Side-chain replacements in a minibinder against an IscR-family regulator

The target is a DNA-binding transcriptional regulator of the IscR family, from Mycoplasmatota.

Target sequence: MKNITYKNTNTKTKHCFSDFISLIHILTILGHKKQAMSSAEIGKNVDINPVKVREILRTLDETNWIKKTRGRDGGYQLAVNLSEIKLSKLLDLLNLNLINNSWFSGMQNSNCIISKNIQAVEQELITSLNNLIYLELSRKNLAQFESEILKKGQANE

Starting binder sequence: SAERRRRTIEFQESLKVVAERMLRQKKSKKSEAAKAELRAFMAPEIEAGPVKDFKALQAKLASILRKGGLKETEVSGFKRFFRTMAKMFLGVDV

Modelled complex:
């Protein structure tokens, strides 16, 4: 199974879909509240332990999105508007393709033309699907996402 | 028409966004040079208006991706994406 290490062989910290969801949740709360929050406060709101919160936020170190303040009352705060944060950029920062399959059926050495070739065709399909996902997410920002959340909350009242 | 031109620009920009991301994921000197080539190629293509030869455009983008170190399965996946986008935005079978 590990003979073909997809694009993720060069990282020890494997990010997954839940990390993508967590990052969306964390950034949206930070943008909505517009004040500093500690990793413990974030963790309580998102239901993630503070160590995991800090790990996820470190993926943002190459950006100018987060302002960190030191001291007892310090924490994390957004330094940009949610409208500046594309959902697709979150995939880039996490080095994540949402369809991340490491196993395929079939055998390249098979005499069966289907079994011999199916893995290549499946890989082409998965690449194309990941590209479509990325493109769709590139058309959305976290301000739009926050707006959808708030609108949903109003409808449930 | 203005609508066809808008859809053509959207098609071309979508190709650029995806090709650039695929190159960015390679994180190498080859992929950085290929990203620069991609930008230099796509800017005048978008400015020129209509796409005159879809197969030539696809082949050129595939060539740039290969220069950037993408594997053949990845290049073929991009070609599949290209065909989908050409059909979706412009009604063209590539």
């Amino acid at each position: 199974m590990k003979n073909i290490t997809y694009k993720n062989t060069n990282t020890k910290t494997k990010h997954c879909f839940s990390d993508f969801i967590s990052l969306i949740h964390i950034l949206t709360i930070l943008g909505h509240k517009k004040q500093a929050m500690s990793s413990a406060e974030i963790g309580k709101n998102v239901d993630i332990n503070p160590v995991k919160v800090r790990e996820i936020l470190r993926t943002l170190d190459e950006t100018n999105w987060i302002k960190k303040t030191r001291g007892r009352d310090g924490g994390y705060q957004l330094a940009v508007n949610l409208s500046e944060i594309k959902l697709s950029k979150l995939l880039d920062l996490l080095n994540l393709n949402l369809i991340n399959n490491s196993w395929f059926s079939g055998m390249q050495n098979s005499n069966c033309i289907i079994s011999k070739n199916i893995q290549a065709v499946e890989q082409e399909l998965i690449t194309s699907l990941n590209n479509l996902i990325y493109l769709e997410l590139s058309r959305k920002n976290l301000a739009q996402f926050e707006s959808e959340i708030l609108k949903k909350g109003q409808a449930n009242e | 028409s203005a609508e066809r031109r808008r859809r053509t620009i959207e098609f071309q920009e979508s190709l650029k966004v995806v090709a650039e991301r695929m190159l960015r994921q390679k994180k190498s000197k080859k992929s950085e040079a290929a990203k620069a080539e991609l930008r230099a190629f796509m800017a005048p293509e978008i400015e020129a208006g209509p796409v005159k030869d879809f197969k030539a455009l696809q082949a050129k983008l595939a060539s740039i991706l290969r220069k950037g170190g993408l594997k053949e399965t990845e290049v073929s996946g991009f070609k599949r994406f290209f065909r989908t986008m050409a059909k979706m935005f412009l009604g063209v079978d590539v």

All structures and effects on binding described here are computed predictions, presumably reasonable guesses, and none has been measured.

What happens when the binder receives V17L, in its first helix? The modelled interaction gets stronger. Valine rests against the target's Y134, and leucine keeps that partner. Leucine reaches one carbon farther and is generally more comfortable in a helix, so it may cover the aromatic ring better, steady the helix, or both. This mutant becomes the parent sequence, the design on which further replacements are made and against which they are judged.

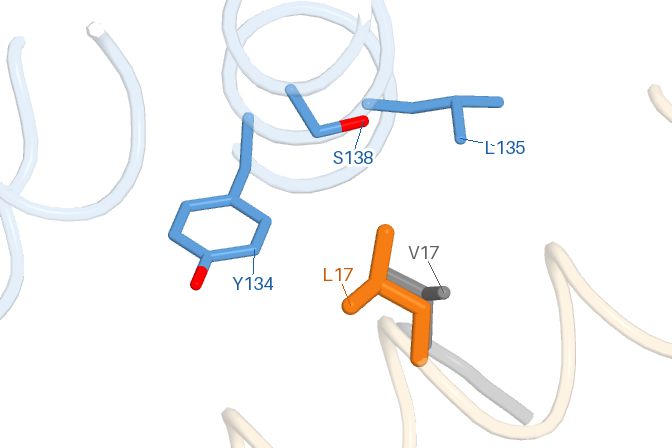
V17L beside target residues Y134, L135 and S138, with the old side chain in gray, the new one in orange and the target's residues in blue. Here and below, any dashes link polar atoms that lie close in one sampled model; only those that persist from model to model count as bonds in the text.

How does R80M, in the binder's fourth helix, compare? It is predicted to be neutral. Arginine lies against L125 and S128 of the target, and methionine keeps both while also reaching E124. Since an uncharged chain does about as well, the arginine probably contributes through its long carbon stem more than its charge. The parent sequence keeps R80.

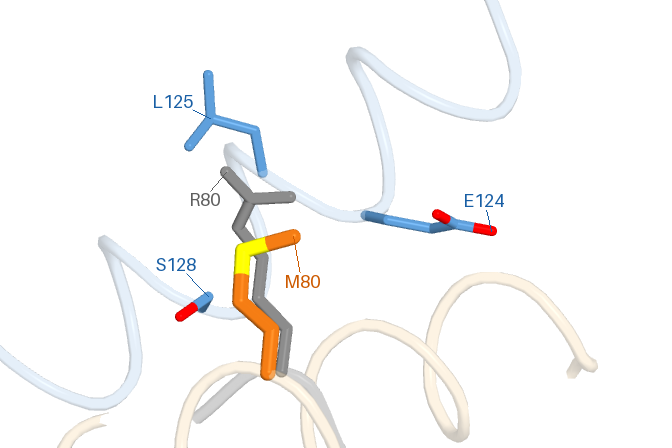
R80M with the target's E124, L125 and S128.

What about M85V, farther along the same helix? This replacement is predicted to improve binding. Methionine leans on the target's L135, whereas the shorter valine only grazes L132 and L135, so the contacts alone do not explain the gain. Perhaps a smaller side chain lets its neighbors settle more closely onto this hydrophobic patch. V85 joins L17 in the parent sequence.

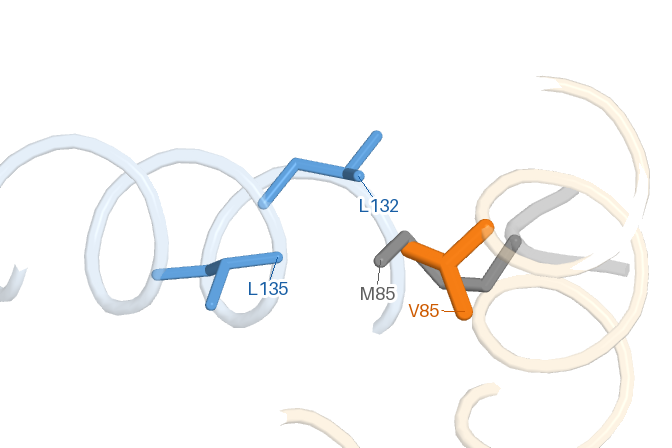
M85V near L132 and L135 of the target.

Suppose E10M and R21V are made together in the first helix: what follows? The pair is computed to be highly unfavorable, and the binder can no longer be placed reliably on the target. Binder E10, which began in a salt bridge with target R139, only brushes it in the parent sequence. Binder R21 does much more: it forms a salt bridge with the target's D92, hydrogen bonds to N97 and the backbone of L96, and lies against Y134. Valine can supply none of those polar bonds, which makes R21V the likelier cause, although the two replacements are not separated here. Neither is kept.

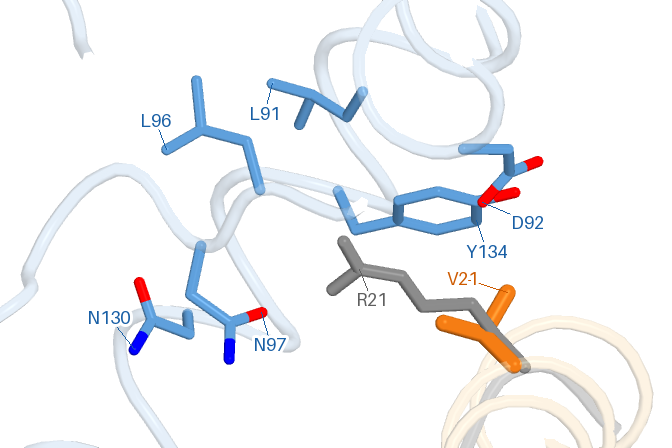
R21V laid onto the parent's pose, among target residues L91, D92, L96, N97, N130 and Y134.

What does F54L do in the third helix? The modelled interaction stays about the same. Neither phenylalanine nor leucine makes lasting contact with the target, and the binder's fold presumably accepts one hydrophobic residue for another here. The parent sequence is unchanged.

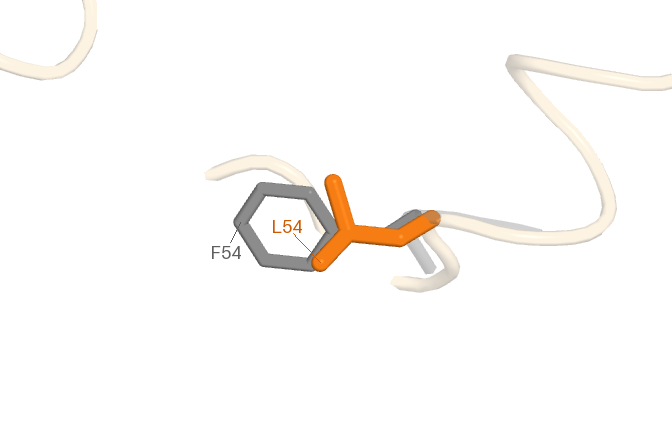
F54L in the binder, with no target residue near enough to be drawn.

How does the binder fare with Q25Y in the first helix and G77Y in the fourth? This mutant is predicted to impair binding severely, and no dependable bound arrangement emerges. In the parent sequence, Q25 hydrogen bonds to target N97, while G77 sits just within reach of the target's E124, T127, S128 and N131. A glycine so close to another helix often marks a place with little room, and a tyrosine there could hold the two helices apart. Losing the glutamine's hydrogen bond may also matter, so the blame cannot be assigned to one position. Both replacements are dropped.

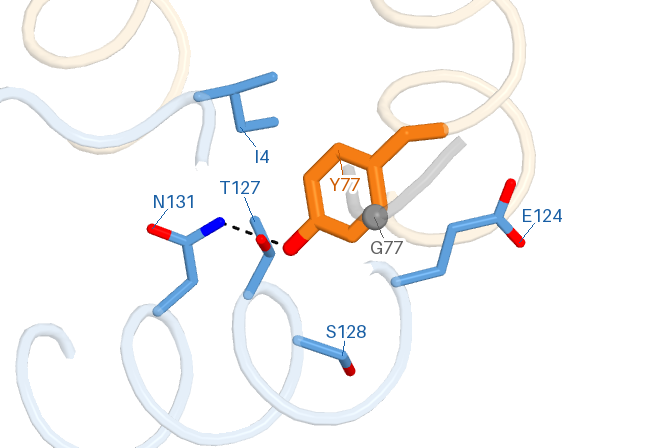
G77Y with target residues I4, E124, T127, S128 and N131.

And if R80M is paired with P44E, in the second helix? The combination is computed to make little difference. Binder position 44 has no persistent target partner as either proline or glutamate. M80 again adds the target's E124 to the L125 and S128 that arginine already touches, a reminder that an extra contact need not bring a predicted gain. The parent sequence stays as it is.

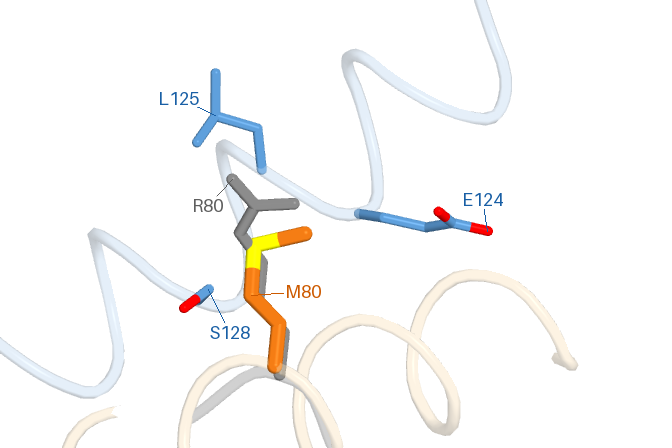
R80M alongside E124, L125 and S128 on the target.

What should we expect from M22I, in the first helix? The modelled interaction gets much weaker. Methionine lightly touches target T127 and N131, and isoleucine retains only the faint contact with N131. So small a change hardly accounts for so large an effect. One possibility is that isoleucine, which branches next to the backbone, fits poorly where flexible methionine could adapt, disturbing the binder's own packing. M22 stays.

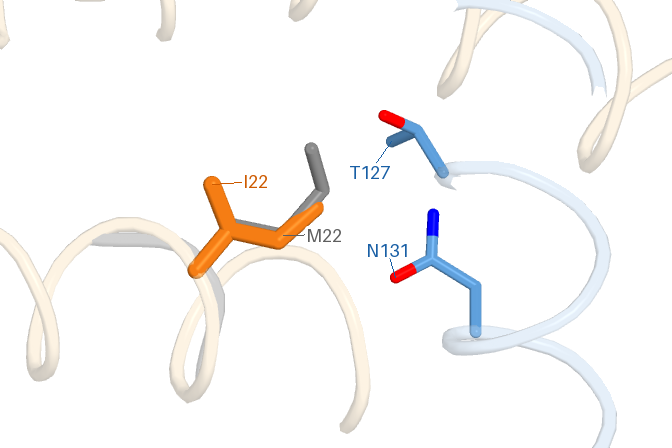
M22I with the target's T127 and N131.

Where does F78R, in the fourth helix, leave the design? It is predicted to be strongly deleterious. Both side chains merely skim T127 and N131 of the target, so the contacts again offer no explanation. The phenylalanine may serve mainly in the binder's hydrophobic core, where a charged arginine would be costly to bury. The parent sequence retains F78.

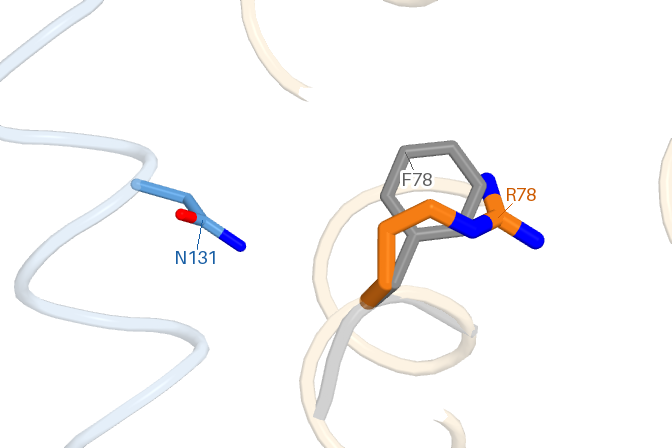
F78R near target residue N131.

What comes of combining R21H with R80E? Together they are predicted to impair binding greatly. Histidine at binder position 21 still meets the target's Y134, but the salt bridge to D92 and the hydrogen bonds to L96 and N97 disappear. Glutamate at position 80 keeps target S128, loses L125, and brings a negative charge into the neighborhood of E124. Binder M22 settles more firmly against target N131, evidently without making up the difference. Either replacement could contribute, though the lost polar bonds at position 21 are the most visible damage. The mutant is set aside.

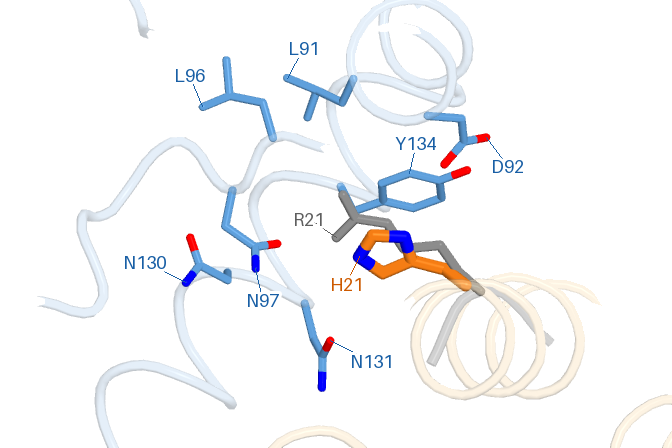
R21H among target residues including D92, L96, N97 and Y134.

How is F81P, in the fourth helix, received? It is computed to be very unfavorable, leaving the binder's position on the target uncertain. F81 nestles among the target's S128, N131, L132 and L135, and its backbone hydrogen bonds to S128. Proline removes the broad aromatic surface and, lacking a backbone amide hydrogen, tends to disrupt a helix. It probably damages both the contact and the structure that presents it. F81 remains in the parent sequence.

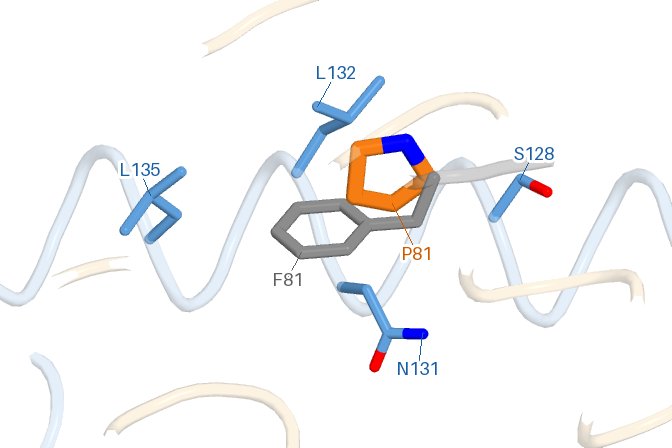
F81P with S128, N131, L132 and L135 of the target.

What if R80M is accompanied by S76N, one helical turn away? This mutant is predicted to be beneficial. Serine simply rests against the target's E124, while the longer asparagine also donates a hydrogen bond to it. M80 covers target E124, L125 and S128 as before. Because R80M made little difference in the earlier mutants, the new hydrogen bond is a plausible source of the gain, but S76N is not tested alone and the two may cooperate. Both enter the parent sequence.

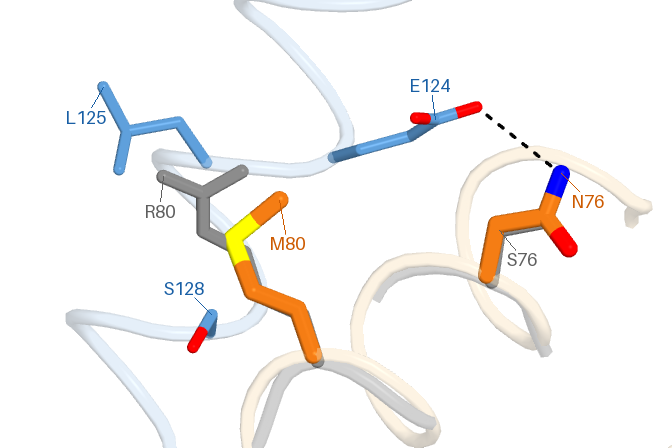
S76N and R80M with target residues E124, L125 and S128.

What is the effect of N76L together with F81R? The modelled interaction becomes far weaker, with no trustworthy placement of the binder. Leucine's side chain cannot reproduce the asparagine's hydrogen bond to target E124. Arginine, meanwhile, puts a charge where the phenylalanine ring lay against the target's hydrophobic L132 and L135. Both changes look chemically mismatched, and their shares of the loss are unknown. The parent sequence keeps N76 and F81.

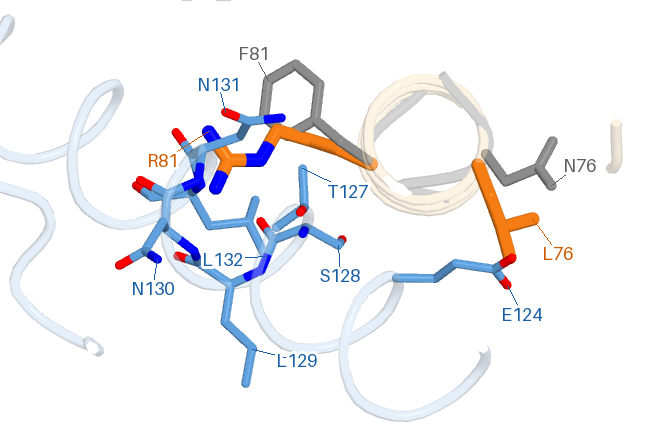
N76L and F81R laid onto the parent's pose, with target residues including E124, S128, N131 and L132.

How does V18Y, in the first helix, turn out? It is predicted to be highly deleterious, and the complex has no well-defined arrangement. The compact valine sits directly against the target's N131. Tyrosine is much larger, and a reasonable inference is that its ring cannot fit without pushing the surfaces apart. V18 is retained.

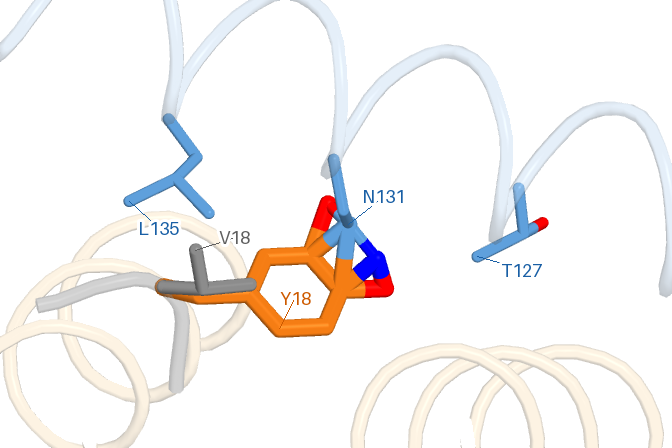
V18Y beside the target's T127, N131 and L135.

What does E74D bring to the fourth helix? Its predicted effect on binding is neutral. Glutamate makes only glancing contact with target T127, while the shorter aspartate forms a hydrogen bond to it. A bond like this, if exposed, competes with water and may yield little net benefit. The replacement is not carried forward.

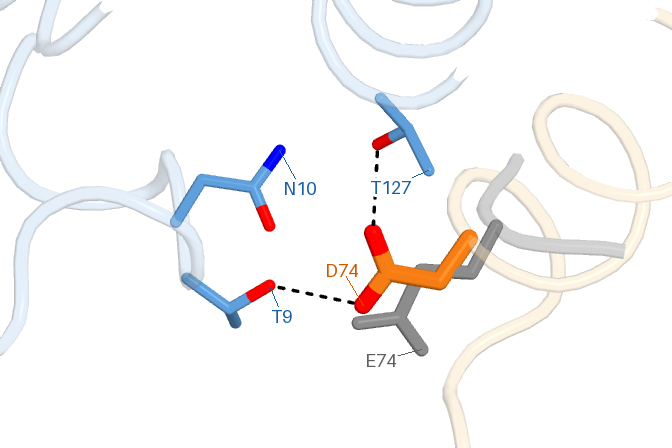
E74D with target residues T9, N10 and T127.

What happens when R21V is joined by F89R, in the fourth helix? The pair is computed to be strongly unfavorable. Valine keeps contact with the target's Y134 but gives up the bonds to D92, L96 and N97, and binder Q25 also loses its hydrogen bond to N97. Binder F89 had lain against target L135 and R139, and arginine instead places a positive charge close to the positive R139. Lost attraction and added repulsion probably both contribute, and neither replacement is adopted.

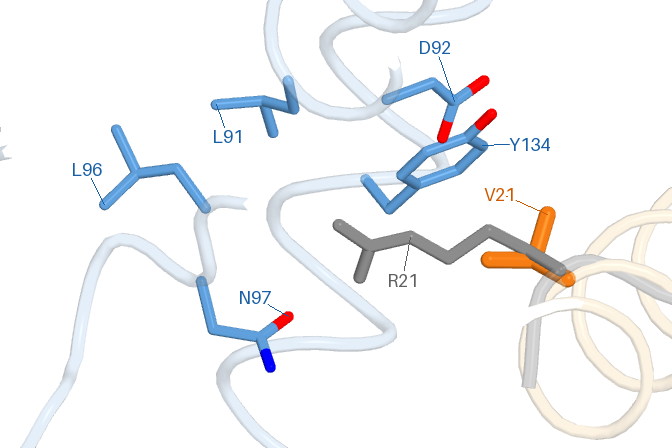
R21V with the target's L91, D92, L96, N97 and Y134.

The best design of the series carries V17L, S76N, R80M and M85V. It is predicted to bind far better than the starting sequence, and its interface is modelled with confidence.

Its sequence is: SAERRRRTIEFQESLKLVAERMLRQKKSKKSEAAKAELRAFMAPEIEAGPVKDFKALQAKLASILRKGGLKETEVNGFKMFFRTVAKMFLGVDV

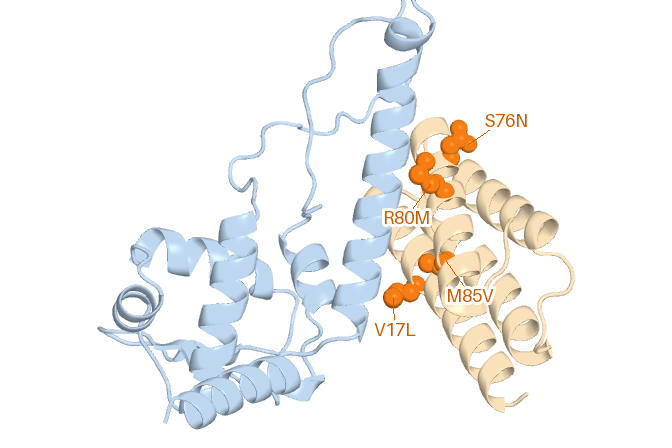
The whole final complex, with the target in pale blue, the binder in pale orange and the side chains that differ from the start as orange spheres.

What, then, does this target want from a binder? The predictions favor an interface carried by the binder's first and fourth helices. On the first, they favor long polar side chains: R21 and R24 pair with the target's D92, R21 and Q25 hydrogen bond to the loop around N97, and R24 hydrogen bonds to Y134. Beside them, leucine is preferred to valine at binder position 17, against target Y134, while the small S14 and V18 meet the target's L135 and N131, respectively.

On the fourth helix, the favored design presents aromatic F81 to the target's L132 and L135, and F89 to L135 and R139, with valine preferred to methionine at position 85. Binder T73 lies against target A120 and Q123, and binder T84 against L132. A hydrogen bond donor at position 76, together with methionine at 80, suits the surface around target E124.

The predictions argue against a bulky ring at binder position 18, proline at 81, isoleucine at 22 and arginine at 78, even though the last two positions scarcely reach the target. With less certainty, because the evidence comes from paired replacements, they also discourage shortening R21, putting tyrosine at 25 or 77, and placing leucine at 76, a negative charge at 80 or a positive charge at 81 or 89.